Interviewer: What chemical problem does this site pose?

Designer: The target, a 2'-5' RNA ligase family protein from Nocardioides, presents a strand edge and exposed hydrophobic side chains among charged ones. A binder has to replace the water on that surface without leaving polar groups unpartnered. All structures and binding effects discussed here are computed, not measured.

Interviewer: The target sequence is: MAVVTRMHSIELLPDAAGHDLVRADWTALTDAGLPSLADNTNASNAPHVTVVGAPSITAEHERLAVDLVAPMLPLTARVSGLGVLEGKRGRRALARLVEAPDPFVEAVLRLREAVGDRRYGGWLPHLSASLRLRPEQLGPALDALPDLEDATVTFTVLRRWDPEAGETRDLWSAPAR

The starting minibinder, 73 residues long, is: MESWELVAVEPVRNRRTGKERYVPVFRRVEVDDPDDVFDPQRALRELRRYYRDGRPPPTTLEEAAELLRRLRR

In silico complex, binder last:
Amino acid sequence: MAVVTRMHSIELLPDAAGHDLVRADWTALTDAGLPSLADNTNASNAPHVTVVGAPSITAEHERLAVDLVAPMLPLTARVSGLGVLEGKRGRRALARLVEAPDPFVEAVLRLREAVGDRRYGGWLPHLSASLRLRPEQLGPALDALPDLEDATVTFTVLRRWDPEAGETRDLWSAPAR
Amino acid sequence: MESWELVAVEPVRNRRTGKERYVPVFRRVEVDDPDDVFDPQRALRELRRYYRDGRPPPTTLEEAAELLRRLRR
């Protein structure tokens, strides 16, 4: 029997307004009869940006993430651009691309190097709306999405995903305004 | 090793308004040599500059191809 390697991650979560913005994307796709991340009913399912992923993430990695990234939260970034992430077999994810400032990207790249995630090249921050669109569904998906002219999202939480425990844990949360 | 590579800038039409946009398409690729890794941060920086400068998205195949050439070097 081969052992399945599970991917641990550290994630950025938006504030309530950013959460609702991304959830509106999910709802719009579902209402159009298209696959969306709303299909996942797990209580831990929330809009997020993956910062780093690895087969293991240690407590030292978690402390480093807090040290490098948390001082820059809350982070407000433009999310008005759309991108298509094409997986194997031609399946397509649709996501809003996050325009993170250069100092923030540099901090994330240092963290990714320490964790060993540099194997994935650089960092492409995104807020997914759907993971498994067929090529013919892309046009309808874009037609269904809410119009955005100058949208921003504020990220406030650094969260750990532990797939072996099936749990999330907040590593750091920005103070309420 | 898994890396994101910008493989296309595709036309997408909003059928209600008739507005056509070009959107970046990224693909996961297997990379044997770390020197061959495409830099998605460079691609995002160029897209940021593109939109920040008030430029319209590419509207022709020639404009889309030129953007891809700049992003690939």
């Amino acid at each position: 029997m081969a052992v399945v390697t599970r991917m641990h991650s550290i994630e950025l979560l938006p504030d309530a307004a950013g959460h609702d913005l991304v959830r509106a994307d999910w709802t719009a796709l579902t209402d159009a009869g298209l696959p969306s991340l709303a299909d996942n009913t797990n209580a831990s399912n929330a809009p997020h940006v993956t910062v780093v992923g690895a087969p293991s993430i240690t407590a030292e990695h978690e402390r480093l993430a807090v040290d490098l990234v948390a001082p820059m939260l809350p982070l407000t970034a433009r999310v008005s651009g759309l991108g298509v992430l094409e997986g194997k077999r031609g399946r397509r994810a649709l996501a809003r691309l996050v325009e993170a400032p250069d100092p923030f990207v540099e901090a994330v790249l240092r963290l990714r190097e320490a964790v060993g995630d540099r194997r994935y090249g650089g960092w492409l921050p995104h807020l997914s709306a759907s993971l498994r669109l067929r090529p013919e569904q892309l046009g309808p998906a874009l037609d269904a999405l809410p119009d955005l002219e100058d949208a921003t999202v504020t990220f406030t939480v650094l969260r750990r995903w532990d797939p072996e425990a099936g749990e999330t844990r907040d590593l750091w949360s920005a103070p309420a305004r | 090793m898994e890396s994101w590579e910008l493989v296309a800038v595709e036309p997408v039409r909003n059928r209600r308004t008739g507005k056509e946009r070009y959107v970046p398409v990224f693909r996961r690729v297997e990379v044997d040599d770390p020197d061959d890794v495409f830099d998605p941060q460079r691609a995002l920086r160029e897209l940021r500059r593109y939109y920040r400068d008030g430029r319209p998205p590419p509207t022709t195949l020639e404009e889309a191809a030129e953007l891809l050439r700049r992003l690939r070097r």

What happens with Glu10 to Asp and Asn14 to His, in the binder's first strand?

Designer: Glu10 forms a salt bridge with target Arg92, while Asn14 grazes target Asp143 and Asp147. The predicted effect is negative, so the starting design remains the current lead. Neither replacement holds a steady contact. The shorter Asp may fall short of Arg92, though His could share the blame.

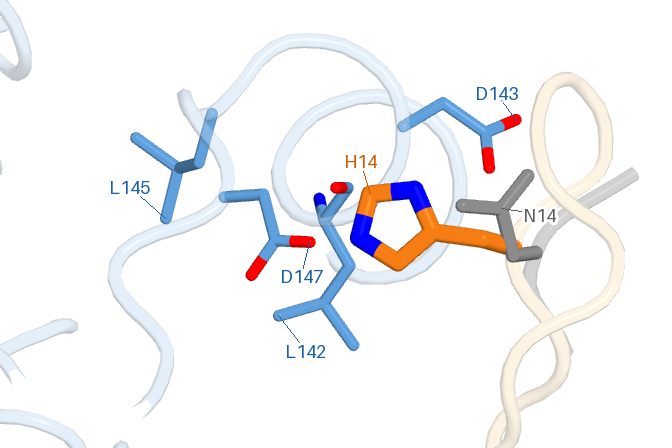
Asn14 to His, with the old side chain gray, the new one orange, and target residues including Asp143 and Asp147 blue. In every panel, a dashed line is a polar contact in that particular model; the text follows the consensus of the predictions, so the two can differ.

Interviewer: What about Arg52 to Gln, in the first helix?

Designer: Arg52 just brushes target Arg78. The predicted effect is positive, and Gln is carried forward. It lightly touches target Arg78 and Asp150. Elsewhere, binder Met1 gains packing against target Tyr120, binder Glu2 forms a backbone hydrogen bond with target Arg118, and binder Arg28 approaches target Arg119. The benefit may come from this adjusted fit more than from Gln itself.

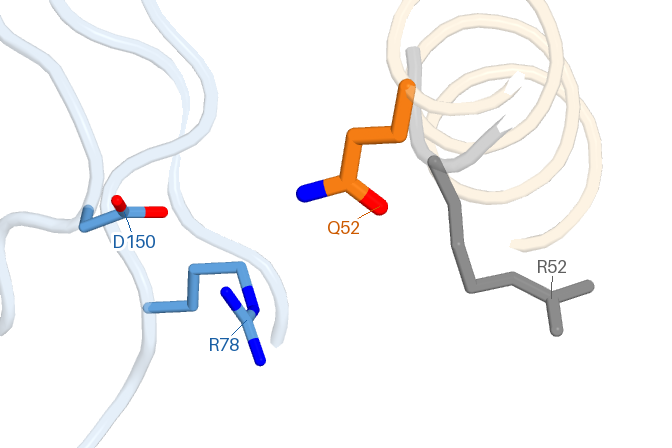
Arg52 to Gln near target Arg78 and Asp150, with the old binder laid onto the new pose.

Interviewer: And Arg16 to Leu, Phe26 to Leu and Arg45 to Tyr?

Designer: Loop residue Arg16 skims target Asp143. Phe26, in the second strand, pairs its backbone with target Val84 and Glu86 and rests against Leu85, Leu97 and Leu124. Arg45, in the first helix, bridges to target Asp102. The predicted effect is strongly negative, and all three are dropped. No reliable bound arrangement emerges, possibly because hydrophobic coverage shrinks just as a salt bridge disappears.

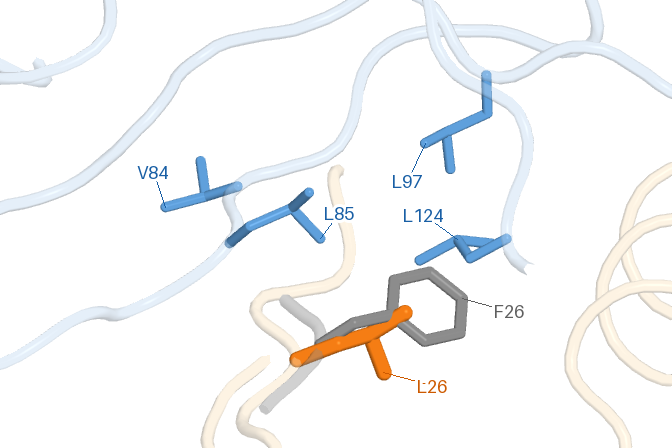
Phe26 to Leu, with target Val84, Leu85, Leu97 and Leu124.

Interviewer: How do Arg16 to Lys and Pro40 to Ala fare?

Designer: Arg16 has that faint contact, and Pro40, in the first helix, lies against target Gly122, Trp123 and Leu124. The predicted effect is about neutral, leaving the current lead unchanged. Lys still skims target Asp143, while Ala keeps only Leu124. Binder Gln41 gains packing with target Ala100, which may compensate.

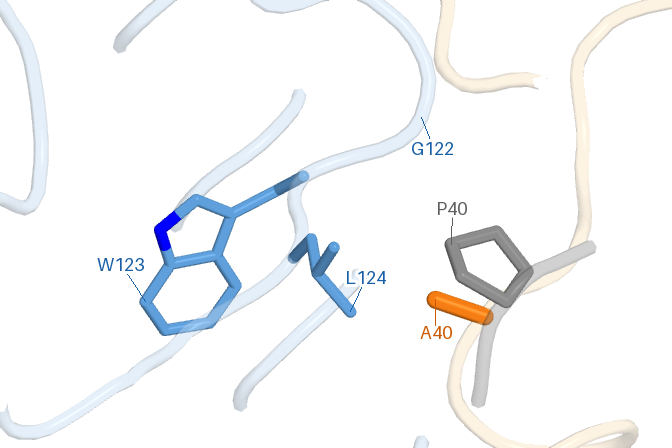
Pro40 to Ala beside target Gly122, Trp123 and Leu124.

Interviewer: What does Met1 to Ala do?

Designer: Met1 begins the first strand, against target Tyr120 and Gly121. This mutation has a negative predicted effect, so Met stays. Ala makes no lasting contact, and gains elsewhere apparently fail to compensate. A long side chain seems necessary to reach this target loop.

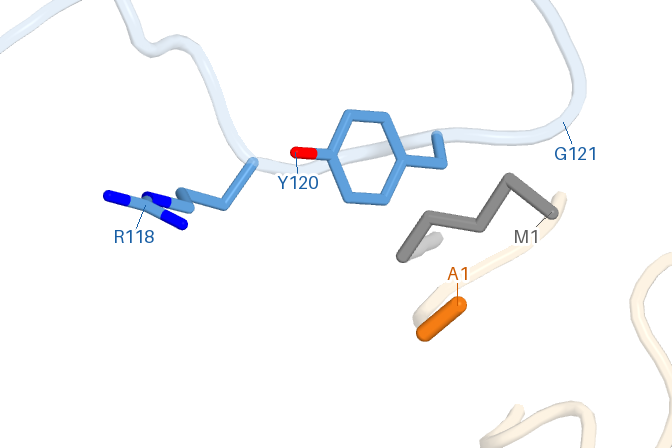
Met1 to Ala, with target Arg118, Tyr120 and Gly121.

Interviewer: What about Tyr22 to Arg, Arg28 to Glu and Tyr51 to Arg?

Designer: Tyr22 in the second strand and Tyr51 in the first helix have no steady partners. Arg28, also in the second strand, sits against the like-charged target Arg119. Here the predicted effect is positive, and all three join the current lead. Glu28 still touches Arg119, Arg51 forms a salt bridge with target Glu149, and Arg22 stays free. Better charge matching is the likely reason, though no mutation is isolated.

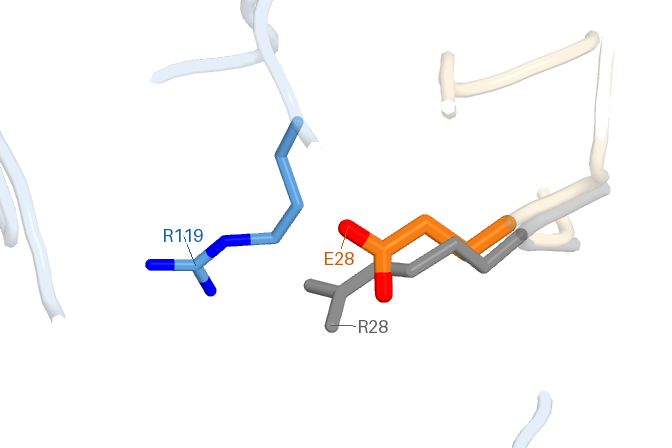
Arg28 to Glu beside target Arg119.

Interviewer: And Val25 to Trp, Phe26 to Val and Pro40 to Tyr?

Designer: Val25, in the second strand, touches target Val84 and Glu86. Phe26 covers target Leu97 and Leu124, and Pro40 meets the target loop around Trp123. The predicted effect is negative, and none is kept. Trp additionally reaches target Arg92 and Leu138, and Tyr reaches target Tyr120. Val26 keeps the backbone pairing but loses Leu97, while binder Met1 comes off the loop. Those losses may outweigh the added contacts.

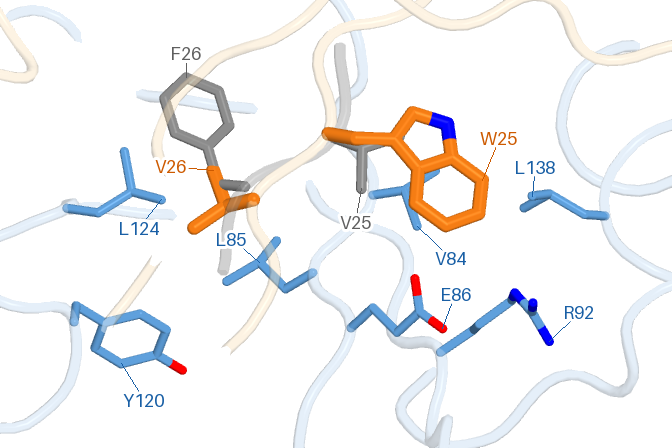
Phe26 to Val and Val25 to Trp, with target residues including Val84, Glu86, Arg92 and Leu124.

Interviewer: What follows from Gln41 to Glu and Arg45 to Asn?

Designer: From the first helix, Gln41 hydrogen-bonds to the target backbone at Val98 and Ala100, and Arg45 pairs with target Asp102. The pair is rejected, with a strongly negative predicted effect. The binder has no dependable placement. Plausibly, adding negative charge and removing positive charge near target Glu99 and Asp102 turns attraction into repulsion.

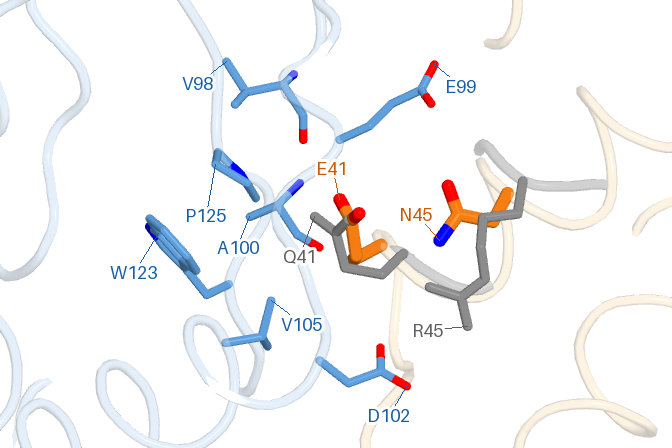
Gln41 to Glu and Arg45 to Asn, with target residues including Glu99, Ala100 and Asp102.

Interviewer: How about Pro11 to Val, Gln52 to Arg and Leu68 to Gln?

Designer: They sit in the first strand, first helix and second helix respectively, none in steady contact with the target. Together they have a positive predicted effect and are kept. The replacements make no steady contact either, so the interface doesn't explain the gain. Val may suit a strand better than Pro. The return of Arg52 also cautions against treating Gln there as essential.

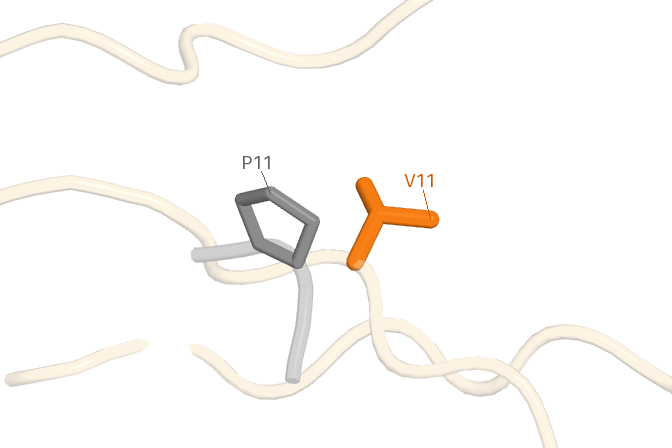
Pro11 to Val, with no target residue close enough to draw.

Interviewer: And Arg16 to Lys with Leu61 to Pro?

Designer: Neither Arg16 nor Leu61, in the second helix, has a steady target partner at this stage. The predicted effect is positive, and both mutations carry forward. The new residues also lack partners, but binder Ser3 regains contact with target Gly121 and Gly122, hydrogen-bonding to their backbone. Any benefit seems indirect.

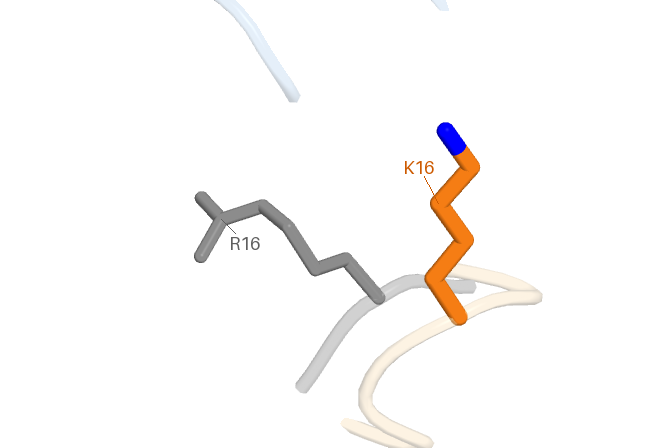
Arg16 to Lys, with no target residue near enough to show.

Interviewer: What about Phe26 to Tyr, Val37 to Ile and Leu44 to Ala?

Designer: Phe26 and the first helix's Leu44 both cover target Leu97 and Leu124, with Leu44 also touching Glu99. Loop residue Val37 meets target Gly121. The current lead stands, because the predicted effect is negative. Ile keeps its contact, but Tyr trades target Leu97 for Leu85, and Ala retains only Glu99. Uncovering the leucine patch is the likely cost.

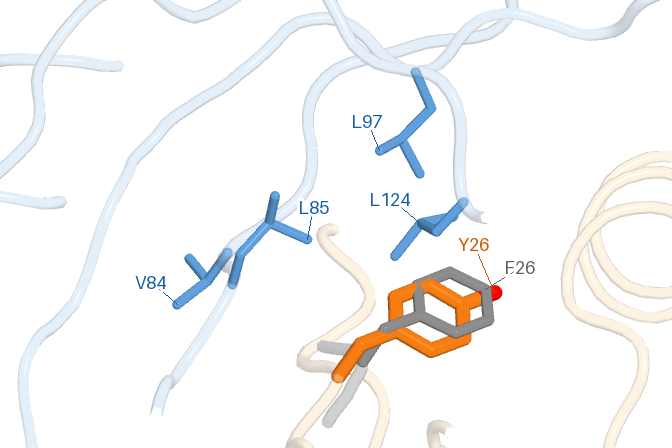
Phe26 to Tyr, with target Val84, Leu85, Leu97 and Leu124.

Interviewer: What comes of Arg22 to Tyr, Arg27 to Lys and Val37 to Phe?

Designer: Arg22 grazes target Leu82, Arg27 in the same strand bridges to target Glu86, and Val37 rests on target Gly121. The predicted effect is strongly negative, so these are discarded. Tyr has no steady contact, Phe stays on Gly121, and Lys hardly reaches Glu86. Binder Glu2 also loses its salt bridge to target Arg118. The broken charge pairs may explain the decline, even though Lys preserves the charge itself.

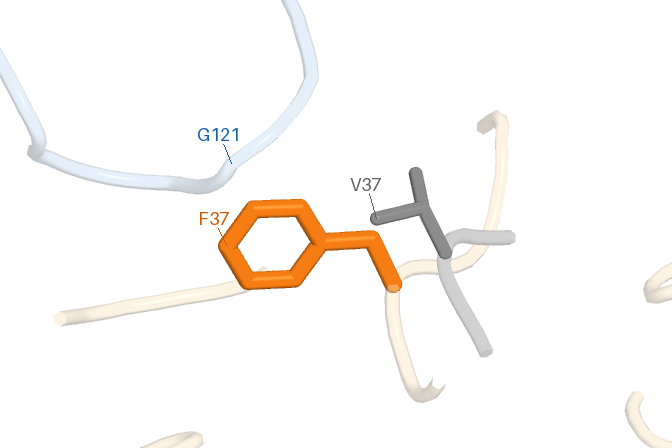
Val37 to Phe beside target Gly121.

Interviewer: And Val23 to Phe, Pro24 to Phe and Leu44 to Glu?

Designer: In the second strand, Val23 nestles against target Gly83, Val84 and Leu142, and Pro24 bonds to the backbone of Val84. Leu44 covers the leucine patch. This trial has a strongly negative predicted effect, and nothing is kept. With no convincing complex to inspect, I can only infer that the rings crowd the strand edge, or that Glu resists burial against leucines and beside target Glu99.

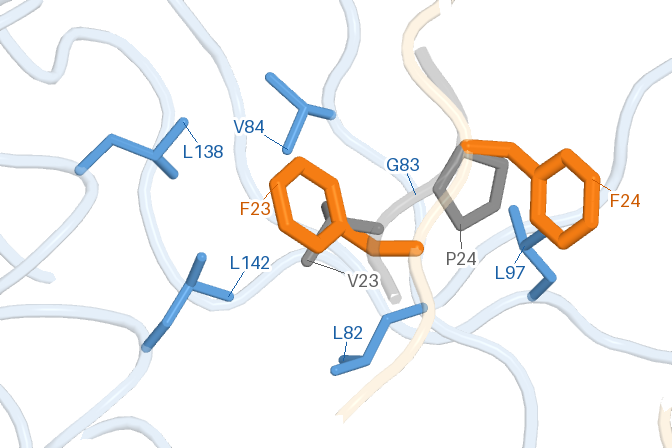
Val23 to Phe and Pro24 to Phe, with target residues including Gly83, Val84 and Leu142.

Interviewer: How do Met1 to Lys and Glu2 to Gln compare?

Designer: Met1 lies on target Tyr120 and Gly121. Glu2 makes backbone hydrogen bonds with target Arg118 and Gly121, plus the salt bridge to Arg118. The predicted effect is essentially neutral, and the current lead stays. Lys preserves the packing, and Gln keeps the backbone bonds without the bridge. Reach and backbone pairing may matter more here than charge.

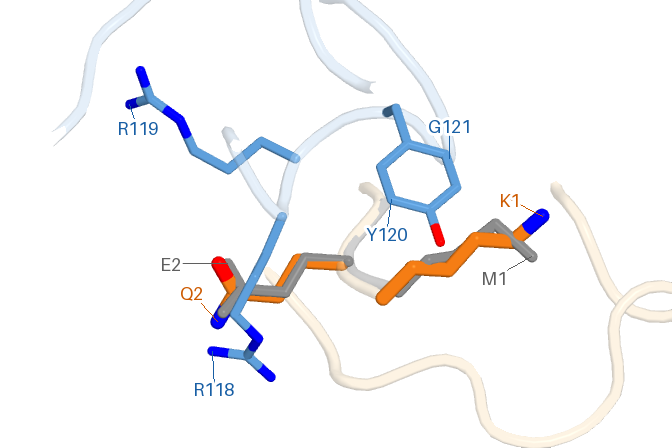
Glu2 to Gln and Met1 to Lys, with target Arg118 through Gly121.

Interviewer: What about Glu2 to Lys, Ser3 to Thr and Ala8 to Asp?

Designer: All lie in the first strand. Glu2 holds target Arg118, Ser3 bonds to target Gly121 and Gly122, and Ala8 has no steady contact. The predicted effect is strongly negative, and the set is dropped. Lys loses Arg118, though it keeps the Gly121 bond and meets target Tyr120, while Thr only brushes the loop. Repulsion and branching may disturb the fit, and Asp could destabilize the strand.

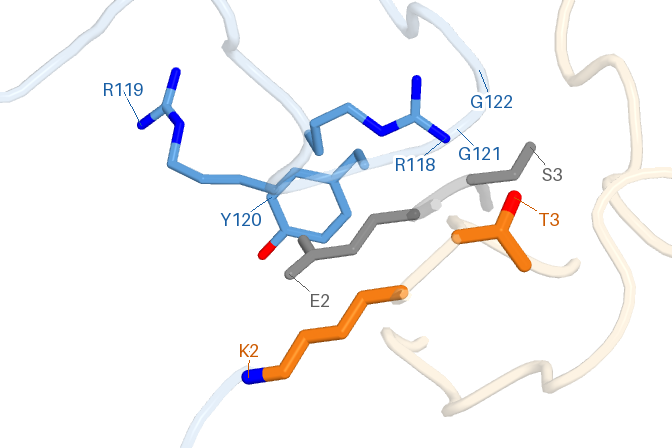
Glu2 to Lys and Ser3 to Thr, with target Arg118 through Gly122.

Interviewer: Which design comes out best overall?

Designer: The current lead, predicted to be far better than the start. It carries Pro11 to Val, Arg16 to Lys, Tyr22 to Arg, Arg28 to Glu, Tyr51 to Arg, Leu61 to Pro and Leu68 to Gln.

Its sequence is: MESWELVAVEVVRNRKTGKERRVPVFREVEVDDPDDVFDPQRALRELRRYRRDGRPPPTTPEEAAELQRRLRR

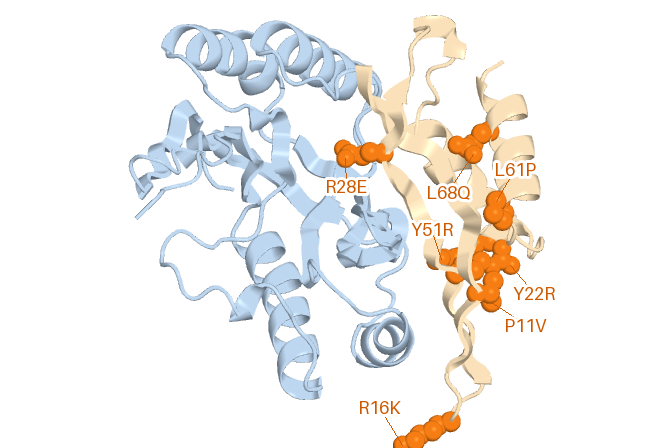
The final complex, with the target pale blue, the binder pale orange, and side chains that differ from the start as orange spheres.

Interviewer: So what does this target want from a binder?

Designer: The predictions favor a strand paired with target Val84 and Glu86 through binder Pro24 and Phe26, with hydrophobic Phe26 and Leu44 covering target Leu97 and Leu124. Along the target's loop, they favor a long side chain at binder position 1, Glu or Gln at 2, and Ser at 3. Around this core, they favor binder Gln41 as a hydrogen-bond donor, and binder Glu10, Arg27 and Arg45 facing target Arg92, Glu86 and Asp102 respectively.

They disfavor shrinking the core residues, crowding the strand edge, shortening salt-bridge partners and placing acids at binder positions 41 and 44. Most of these lessons come from combined mutations, so the overall pattern is firmer than the verdict on any single position.